# Mutating an antibody Fv against Campylobacter TonB

The target is the energy transducer TonB from Campylobacter, possibly a single domain of it: MTKSSSENSSLKSGENSSNIVYLKSNDELFIKIKNEIIKNVIYPKVAKRLGYQGVVKVEFILDKNGLKSYGLKSESSFNSLNEAAIQALKKASSNFPNVDKEYQISLDIAFKIK

The starting antibody Fv is: VH: DVQLQESGPSLVKPSQTLSLTCSVTGDISEDHLRSWIRKFPGNRLEYMGYVAYNGGAVYNPSLKSRISITRDTSKNQYYLDLNSVTTEDTATYYCANGDFDYWGQGTLVTVSA VL: DIVLTQSPATLSVTPGNSVSLSCRASQSVENDLHWYQQKSHESPRLLIKAASTLLSGIPSRFSGSGSGTDFTLSINSVETEDFGMYFCQQLLRVPRTFGGGTKLEIK

The predicted pose of the binder on its target:
């Protein structure tokens, strides 16, 4: 039957593709990791008093040795929220499930005043 | 204002290492992922990889073990090293932040004998 | 790697007319798709992030739509300053990949 992909100038990776596994948001492992991170989110008191709100998107690589790489994929307008998101990730990482593969994880951390 | 600026040689000989620097100024979080991208003749863009604040890097598998992206947080700089270059590595090289709203102006690197 | 296929490769348009540029992903990228304009001798300029979010300072005649695998950049009433290259980029998976581009040129 006909092939479904079109060719262009992009390089295609065959048998030598990266073995980093993108972790989908409905995966049980993702949900466990997200819950650990959310438990460790602390809304900075000064930021909350000043009404700072926003969403911080983090991206990290998790392997058998822990966080291999982590940082901001997208920042909020407020550095205190950005720092709070990174601290939540770092603190949560000690309670992440052990893994045998290298996983890519991206997720939003929201700071919203009720 | 946020500015990213590439610097380095414009001419590199085959088999050598291409080394570039991205200098970052302005009010942008140091925790942003720091990316390198290149544009080949013919308008093809290739994402090369990023380095995070903790020094962890993630690379395009197409570059295999030839690439190293590192950073020096005290200088607010990060670096691209591409080993064993060939003429096929001739391109304009860009640095960019994690969500790509800020790019450097680009630097053309020609690989030629 | 996720392959992004842009079509058409070249699009000729008379100023004042509207156009749509297509980007199709080989697998779902959810909404994590950016659109760029690049004029000769310039760096790429981010127009649309997350499929449909227009960046501040970008004219409202630009809009983005789509999710999953099929994405469209629309330019309502093309102006002469809009001619140039347009690229899509997915940011969902490493490596982040770009489409091959669409050249928008004057008819």
């Amino acid at each position: 039957m006909t092939k479904s992909s079109s060719e262009n100038s992009s390089l295609k990776s065959g048998e030598n593709s990266s073995n980093i596994v993108y972790l989908k948001s409905n995966d049980e492992l993702f949900i466990k990791i997200k819950n650990e991170i959310i438990k460790n989110v602390i809304y900075p008191k000064v930021a909350k008093r000043l009404g700072y709100q926003g969403v911080v998107k983090v991206e990290f690589i998790l392997d058998k040795n822990g966080l291999k790489s982590y940082g901001l994929k997208s920042e909020s307008s407020f550095n205190s929220l950005n720092e709070a998101a990174i601290q939540a990730l770092k603190k949560a990482s000690s309670n992440f499930p052990n893994v045998d593969k290298e996983y890519q994880i991206s997720l939003d951390i929201a700071f919203k005043i009720k | 204002d946020v500015q990213l600026q590439e610097s380095g040689p414009s001419l590199v000989k085959p088999s050598q290492t291409l080394s570039l620097t991205c200098s970052v100024t302005g009010d942008i979080s140091e925790d942003h992922l720091r990316s390198w991208i290149r544009k080949f003749p013919g308008n093809r863009l290739e994402y090369m990889g990023y380095v995070a604040y903790n020094g962890g890097a993630v690379y395009n598998p197409s570059l295999k073990s030839r690439i190293s992206i590192t950073r020096d947080t005290s200088k607010n700089q990060y670096y691209l090293d591409l080993n064993s270059v060939t003429t096929e590595d001739t391109a304009t090289y860009y640095c960019a932040n994690g969500d790509f709203d800020y790019w450097g102006q680009g630097t053309l690197v020609t690989v030629s004998a | 790697d996720i392959v992004l296929t842009q079509s058409p490769a070249t699009l000729s348009v008379t100023p004042g007319n509207s156009v749509s540029l297509s980007c199709r992903a080989s697998q779902s990228v959810e909404n994590d798709l950016h659109w760029y304009q690049q004029k000769s001798h310039e760096s790429p300029r981010l127009l649309i992030k997350a499929a449909s979010t227009l960046l501040s300072g970008i004219p409202s005649r630009f809009s983005g739509s789509g999710s999953g695998t099929d994405f469209t950049l629309s330019i309502n009433s093309v102006e002469t300053e809009d001619f140039g290259m347009y690229f899509c980029q997915q940011l969902l998976r490493v490596p982040r990949t770009f489409g091959g581009g669409t050249k928008l040129e004057i008819k």

Binder residues carry H: or L: for the heavy or light chain, and target residues have no prefix. Numbering is sequential along each chain and follows no antibody scheme.

The site centers on the target's K68–E75 segment, part loop and part strand. Nearby lie the strand residues Y22, E59 and Q104 and a helix bearing N79, N82 and I86. All structures and outcomes here are computational predictions, not experimental measurements. Each variant is compared with the baseline, the best design up to that point.

## H:L33→I, H:Y53→V and L:L92→F

H:L33 rests against E59, G71 and L72, H:Y53 grazes Y70, and L:L92 contacts Y22 and Q104. The calculation disfavors this variant. H:V53 gains a backbone hydrogen bond with Y70, but H:I33 loses its packing with E59 and L72, and L:V94 releases Q104. Branching close to the backbone may fit poorly at H:33.

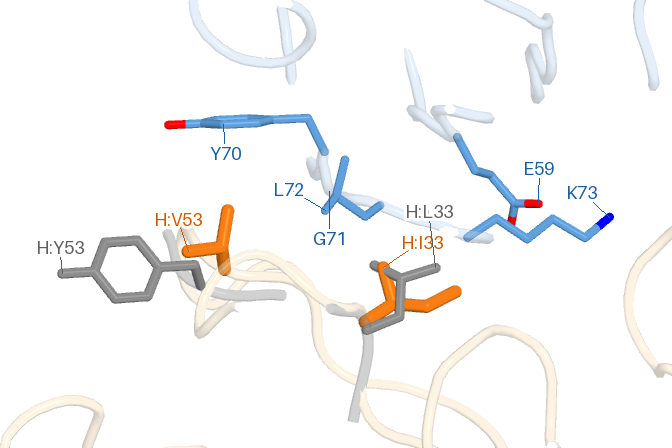
H:L33→I and H:Y53→V near E59 and Y70–K73, with old side chains gray, new ones orange and target residues blue. Here and below, any dashes link polar atoms that lie close in one sampled model; a bond that most other predictions lack is treated as absent in the text.

## H:N54→D and L:L92→F

H:N54 lies against Y70, while L:L92 lies against Y22 and bonds to Q104 through its backbone. The pair is strongly disfavored. H:D54 bonds to the S69 backbone, but L:F92 leaves Y22, and the light-chain hydrogen bonds to Q104 disappear. Those losses probably outweigh the gain.

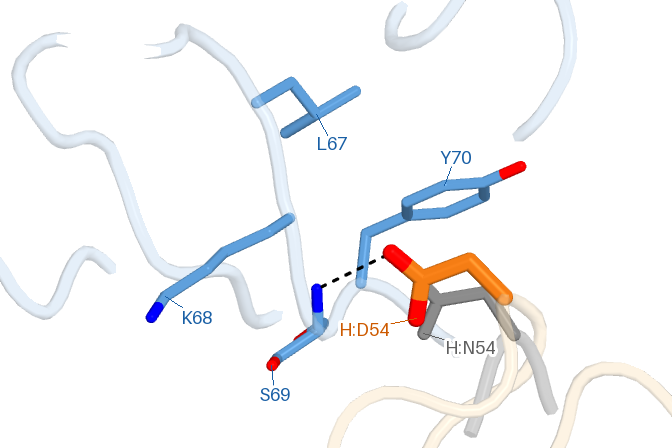
H:N54→D beside L67–Y70.

## H:D27→F, H:G56→Q and H:G98→N

H:D27 brushes N79, the H:G56 backbone bonds to S69, and H:G98 skims K73. The calculation heavily disfavors the variant and cannot place it reliably. Either glycine may occupy a spot too tight for a side chain.

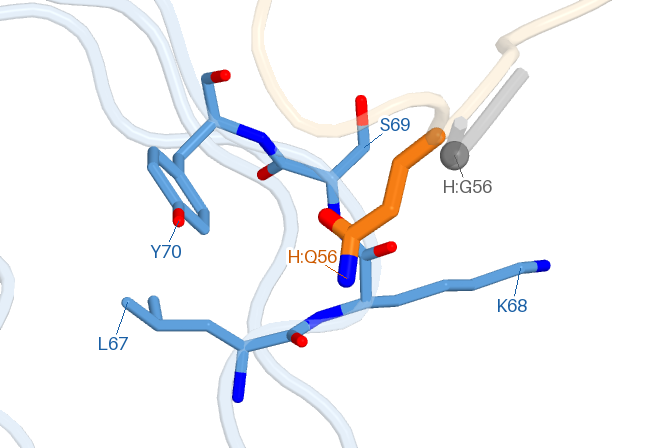
H:G56→Q near L67–Y70, overlaid on the baseline pose.

## H:D99→Q and L:L91→Y

H:D99 hydrogen-bonds with K73 and S74, and L:L91 offers K73 a backbone bond. This variant is favored, and both mutations enter the baseline. H:Q99 reaches the E75 backbone, while L:Y91 keeps its bond and adds packing against K73. Removing a negative charge near E75 and laying a ring along the lysine could both help, although H:L33 loses its backbone bond with L72.

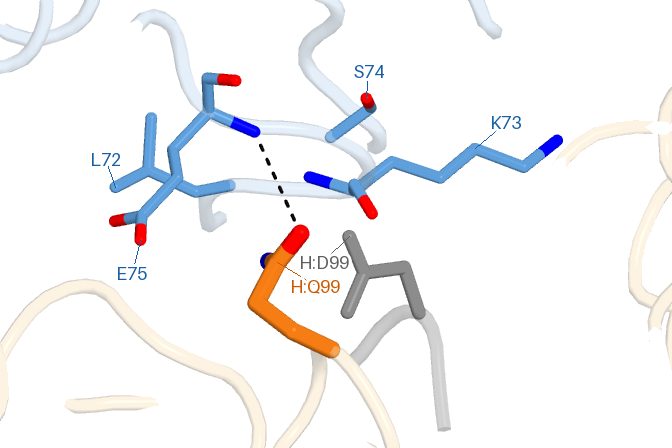
H:D99→Q beside L72–E75.

## H:H32→F, H:N54→S and L:R93→Y

H:H32 contacts L72 and bonds to E75, H:N54 contacts Y70 and bonds to the K68 backbone, and L:R93 leans on Y22. The result is strongly disfavored, with no dependable binding geometry. Without one, the responsible mutation cannot be identified.

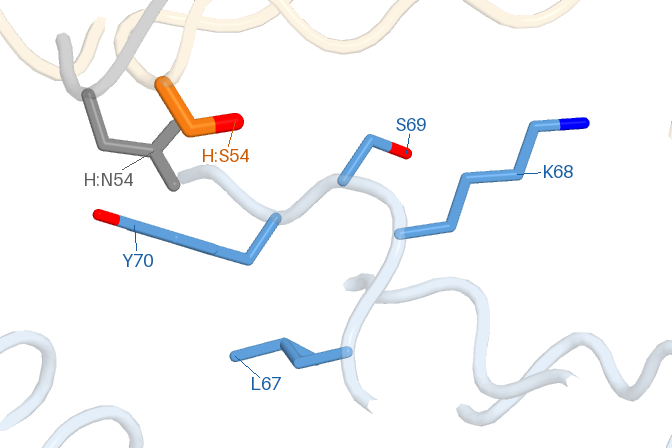
H:N54→S near L67–Y70.

## H:H32→L and L:V94→Y

H:H32 sits between L72 and E75, and L:V94 both touches and bonds to Q104. The calculation disfavors these replacements. H:L32 contacts E75 without a hydrogen bond, and L:Y94 retains only the backbone bond to Q104. Tyrosine may be too bulky here, since the Fv moves and loses bonds to S69 and K73.

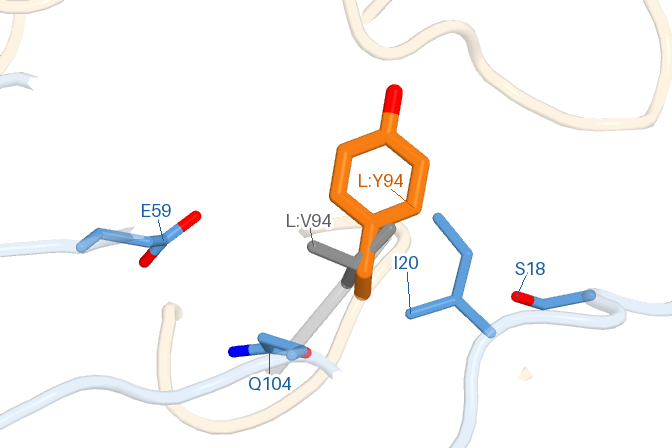
L:V94→Y near S18, I20, E59 and Q104.

## H:Q99→D and L:V94→P

H:Q99 engages E75, and the L:V94 backbone bonds to Q104. This pair is heavily disfavored, and its docking is uncertain. Aspartate returns a negative charge near E75, and proline lacks a backbone NH, so either could contribute.

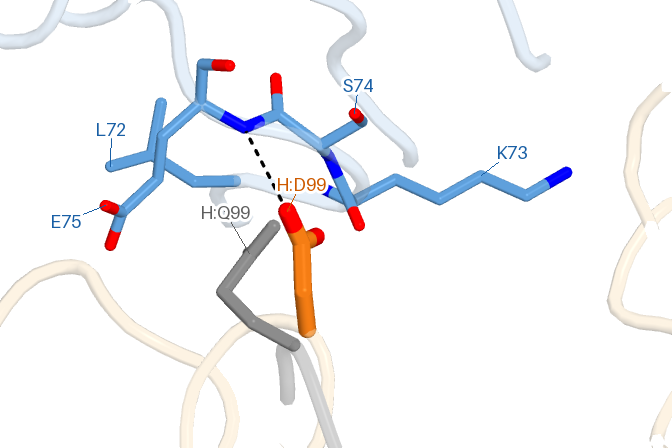
H:Q99→D beside L72–E75.

## H:S29→F and L:P95→H

H:S29 only grazes L72 and N79, and L:P95 has no persistent target contact. The calculation favors the variant, which becomes the baseline. H:F29 settles against N82, L:H95 brushes S17, and the repositioned Fv also reaches S17 through H:Y59 and H:P61. These gains at the edges apparently offset the loss of H:D31's contacts with L72 and H:Y50's bond to E59.

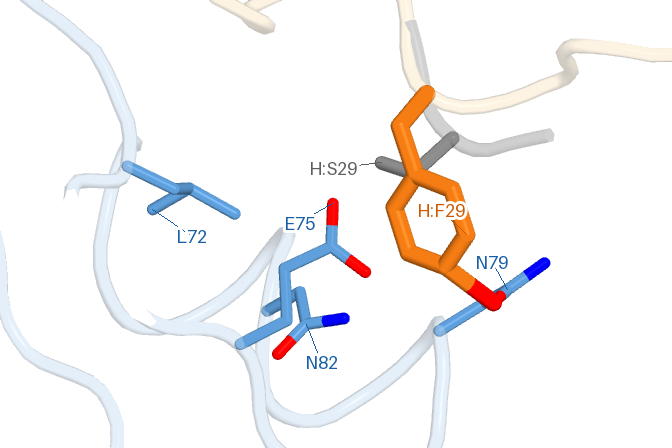
H:S29→F near L72, E75, N79 and N82.

## H:I28→V and L:R93→I

H:I28 rests on N79 and L:R93 on Y22. The calculation is essentially indifferent, so the baseline stays. The shorter H:V28 scarcely reaches N79, while L:I93 still covers Y22, suggesting that this contact needs no positive charge.

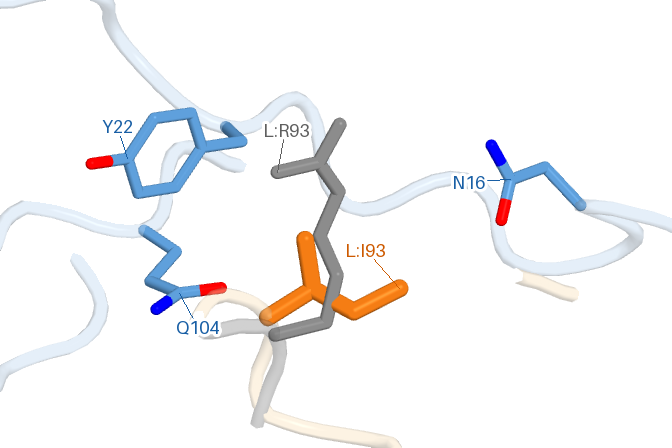
L:R93→I near N16, Y22 and Q104.

## H:N54→G, H:G98→L and L:R96→D

H:N54 engages K68 and Y70, H:G98 skims K73, and L:R96 forms a salt bridge with E59. The variant is strongly disfavored and yields no trustworthy complex. Charge reversal opposite E59 is a plausible cause, though it is not tested alone.

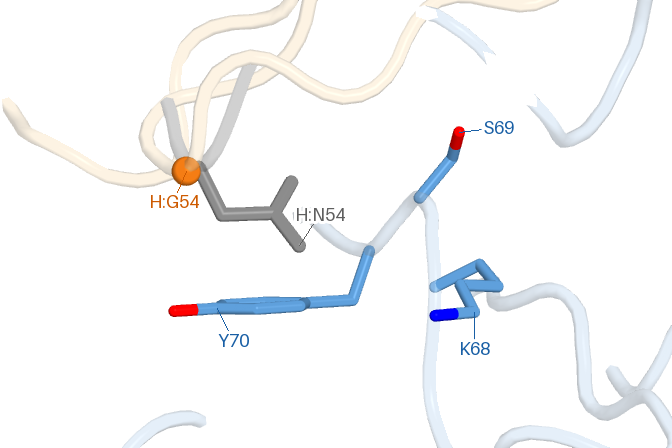
H:N54→G near K68–Y70, overlaid on the baseline pose.

## H:I28→N and L:D32→Q

H:I28 contacts N79, and L:D32 pairs with the charge of K73. These mutations are disfavored. H:N28 has no lasting contact, and L:Q32 reduces the salt bridge to a neutral hydrogen bond, probably a poorer match for lysine.

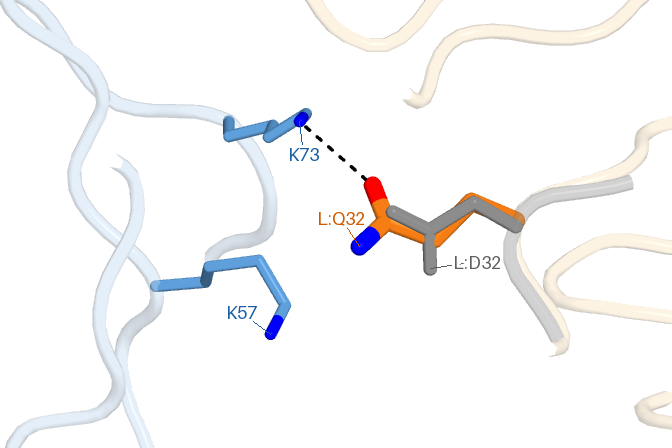
L:D32→Q near K57 and K73.

## H:N54→G, L:D32→I and L:L92→M

H:N54 holds K68 and Y70, L:D32 holds K73, and L:L92 touches Y22 while bonding to K73 and Q104. The calculation disfavors this set by a wide margin. L:M92 preserves the leucine's contacts, but H:G54 and L:I32 both disengage, making them the likelier causes.

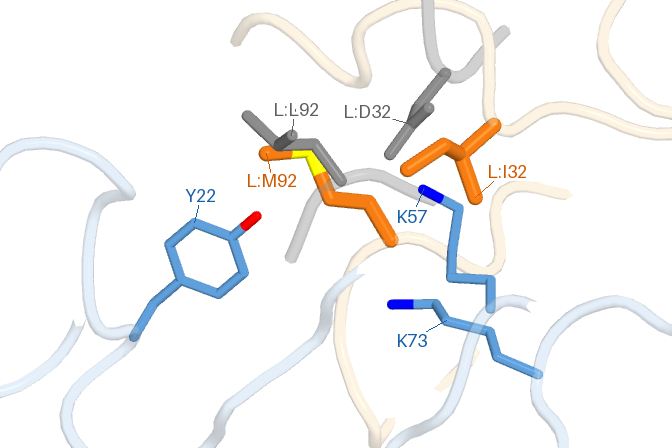
L:L92→M and L:D32→I near Y22, K57 and K73.

## H:I28→P, H:Y50→W and H:A52→L

H:I28 meets N79, H:Y50 lightly touches E59, I61 and S69, and H:A52 nestles against S69 and Y70. The combination is strongly disfavored. H:P28 leaves N79, and neither larger side chain finds a new partner. H:N54 loses its packing with Y70, perhaps through crowding in CDR-H2.

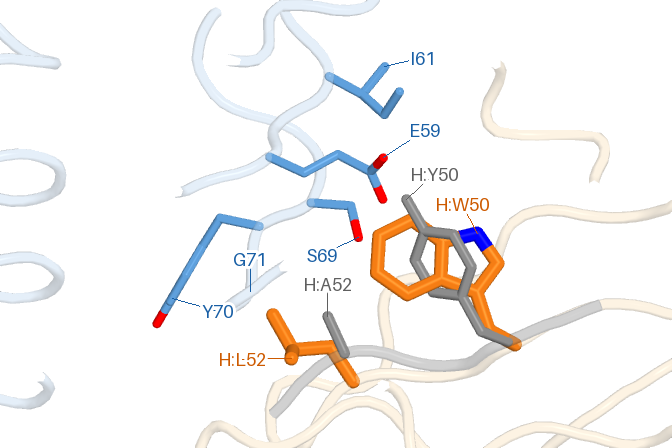
H:A52→L and H:Y50→W near E59, I61 and S69–G71.

## H:F29→Y, H:G56→D and L:L92→E

H:F29 lies on N82, H:G56 grazes S69, and L:L92 contacts Y22, K73 and Q104. The calculation heavily disfavors the variant and finds no convincing orientation. A carboxylate may be a poor partner for the Y22 ring, but the cause remains unresolved.

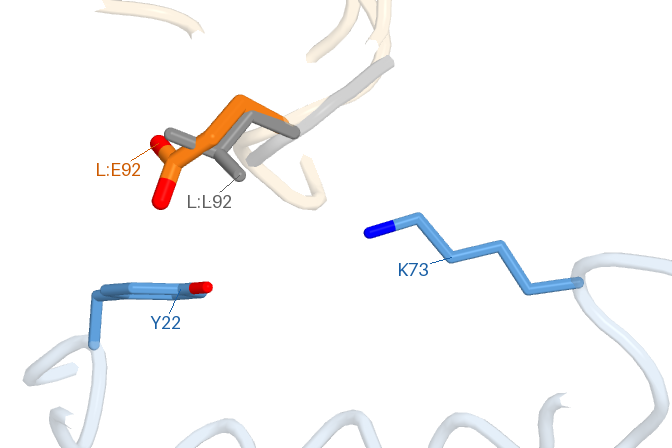
L:L92→E near Y22 and K73, overlaid on the baseline pose.

## H:D31→T, H:A52→K and H:Y59→N

H:D31 touches I86, H:A52 touches S69 and Y70, and the H:Y59 backbone bonds to S17. This variant is strongly disfavored. H:T31 reaches L72 and N82, and H:K52 forms a salt bridge with E59, but the S17 bond and H:L33's packing with G71 are lost. The long lysine may displace the Fv, although the contacts do not fully explain so large a penalty.

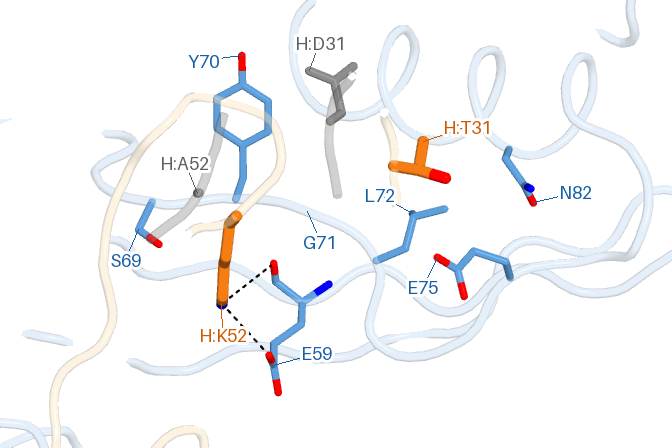
H:D31→T and H:A52→K near E59, S69–L72, E75 and N82.

## H:L33→I, L:D32→H and L:Y91→W

H:L33 covers G71, while L:D32 and L:Y91 both engage K73. The calculation comes out strongly against this set. L:W91 keeps the tyrosine's contacts, but L:H32 forfeits the salt bridge and H:I33 leaves G71. Both positions also lose contacts in earlier disfavored variants, so both probably matter.

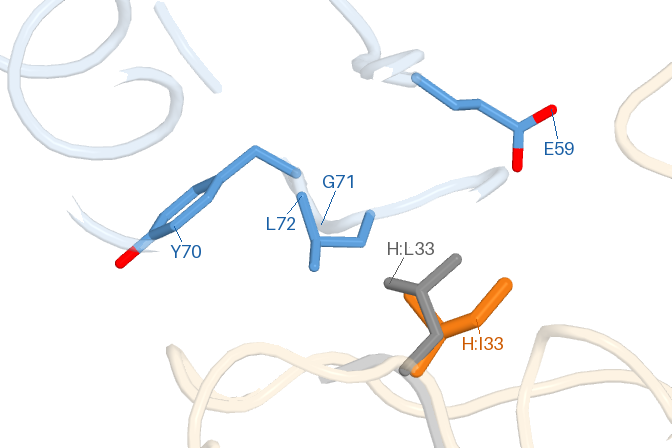
H:L33→I near E59 and Y70–L72.

## H:D31→Y, H:H32→G and H:N54→D

H:D31 touches I86, H:H32 bonds to E75, and H:N54 engages K68 and Y70. The calculation favors this variant, and all three mutations are kept. H:Y31 spreads across L72, N79, N82, E83 and I86 and hydrogen-bonds to E83. H:Y31 and H:L33 both make backbone bonds with L72, and H:D54 bonds to the S69 and Y70 backbone.

H:G32 gives up the E75 bond but may let the loop settle. The tyrosine looks important, though no variant isolates it. H:N54→D also appears in a strongly disfavored pair, so its value may depend on the accompanying mutations.

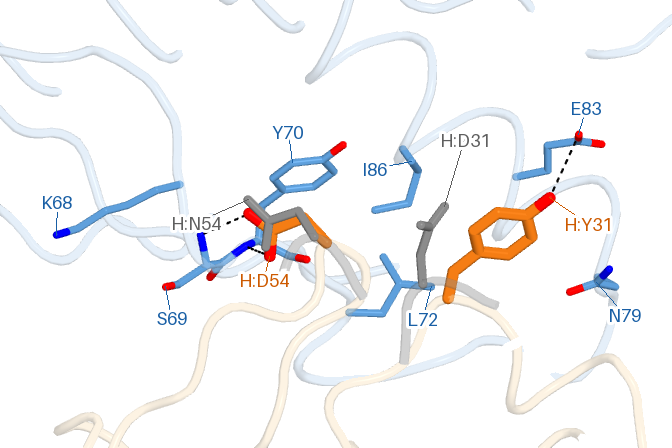
H:D31→Y and H:N54→D near K68–Y70, L72, N79, E83 and I86.

## The resulting design

The best design overall is: VH: DVQLQESGPSLVKPSQTLSLTCSVTGDIFEYGLRSWIRKFPGNRLEYMGYVAYDGGAVYNPSLKSRISITRDTSKNQYYLDLNSVTTEDTATYYCANGQFDYWGQGTLVTVSA VL: DIVLTQSPATLSVTPGNSVSLSCRASQSVENDLHWYQQKSHESPRLLIKAASTLLSGIPSRFSGSGSGTDFTLSINSVETEDFGMYFCQQYLRVHRTFGGGTKLEIK

It carries H:S29→F, H:D31→Y, H:H32→G, H:N54→D, H:D99→Q, L:L91→Y and L:P95→H. The calculation strongly favors it over the start and models its interface with confidence. H:F29 no longer rests on N82, where the H:I28 backbone now makes a hydrogen bond.

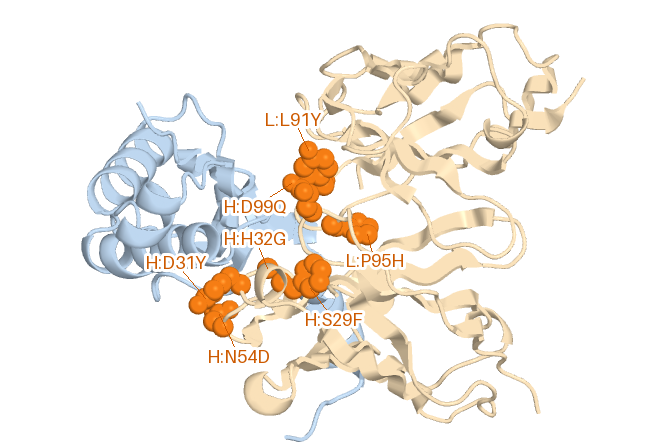
The final complex, with the target pale blue, the binder pale orange and side chains that differ from the start as orange spheres.

## What this target wants

The predictions favor a binder that follows the exposed backbone from S69 to E75, with hydrogen bonds from H:Y31, H:L33, H:Y53, H:D54 and H:Q99. They favor a large aromatic at H:31 against the helix, leucine at H:33, a small residue at H:52, and a neutral polar side chain at H:99 near E75.

On the light chain, the preferred pattern is an acid at L:32 and tyrosine at L:91 for K73, with arginine at L:96 for E59. Leucine at L:92 and valine at L:94 maintain contact with Y22 and Q104, while L:93 appears to accept either arginine or isoleucine.

The predictions argue against removing either salt bridge, placing isoleucine at H:33, enlarging H:A52, or replacing the glycines at H:56 and H:98. Because mutations always come in groups, each of these preferences remains an inference.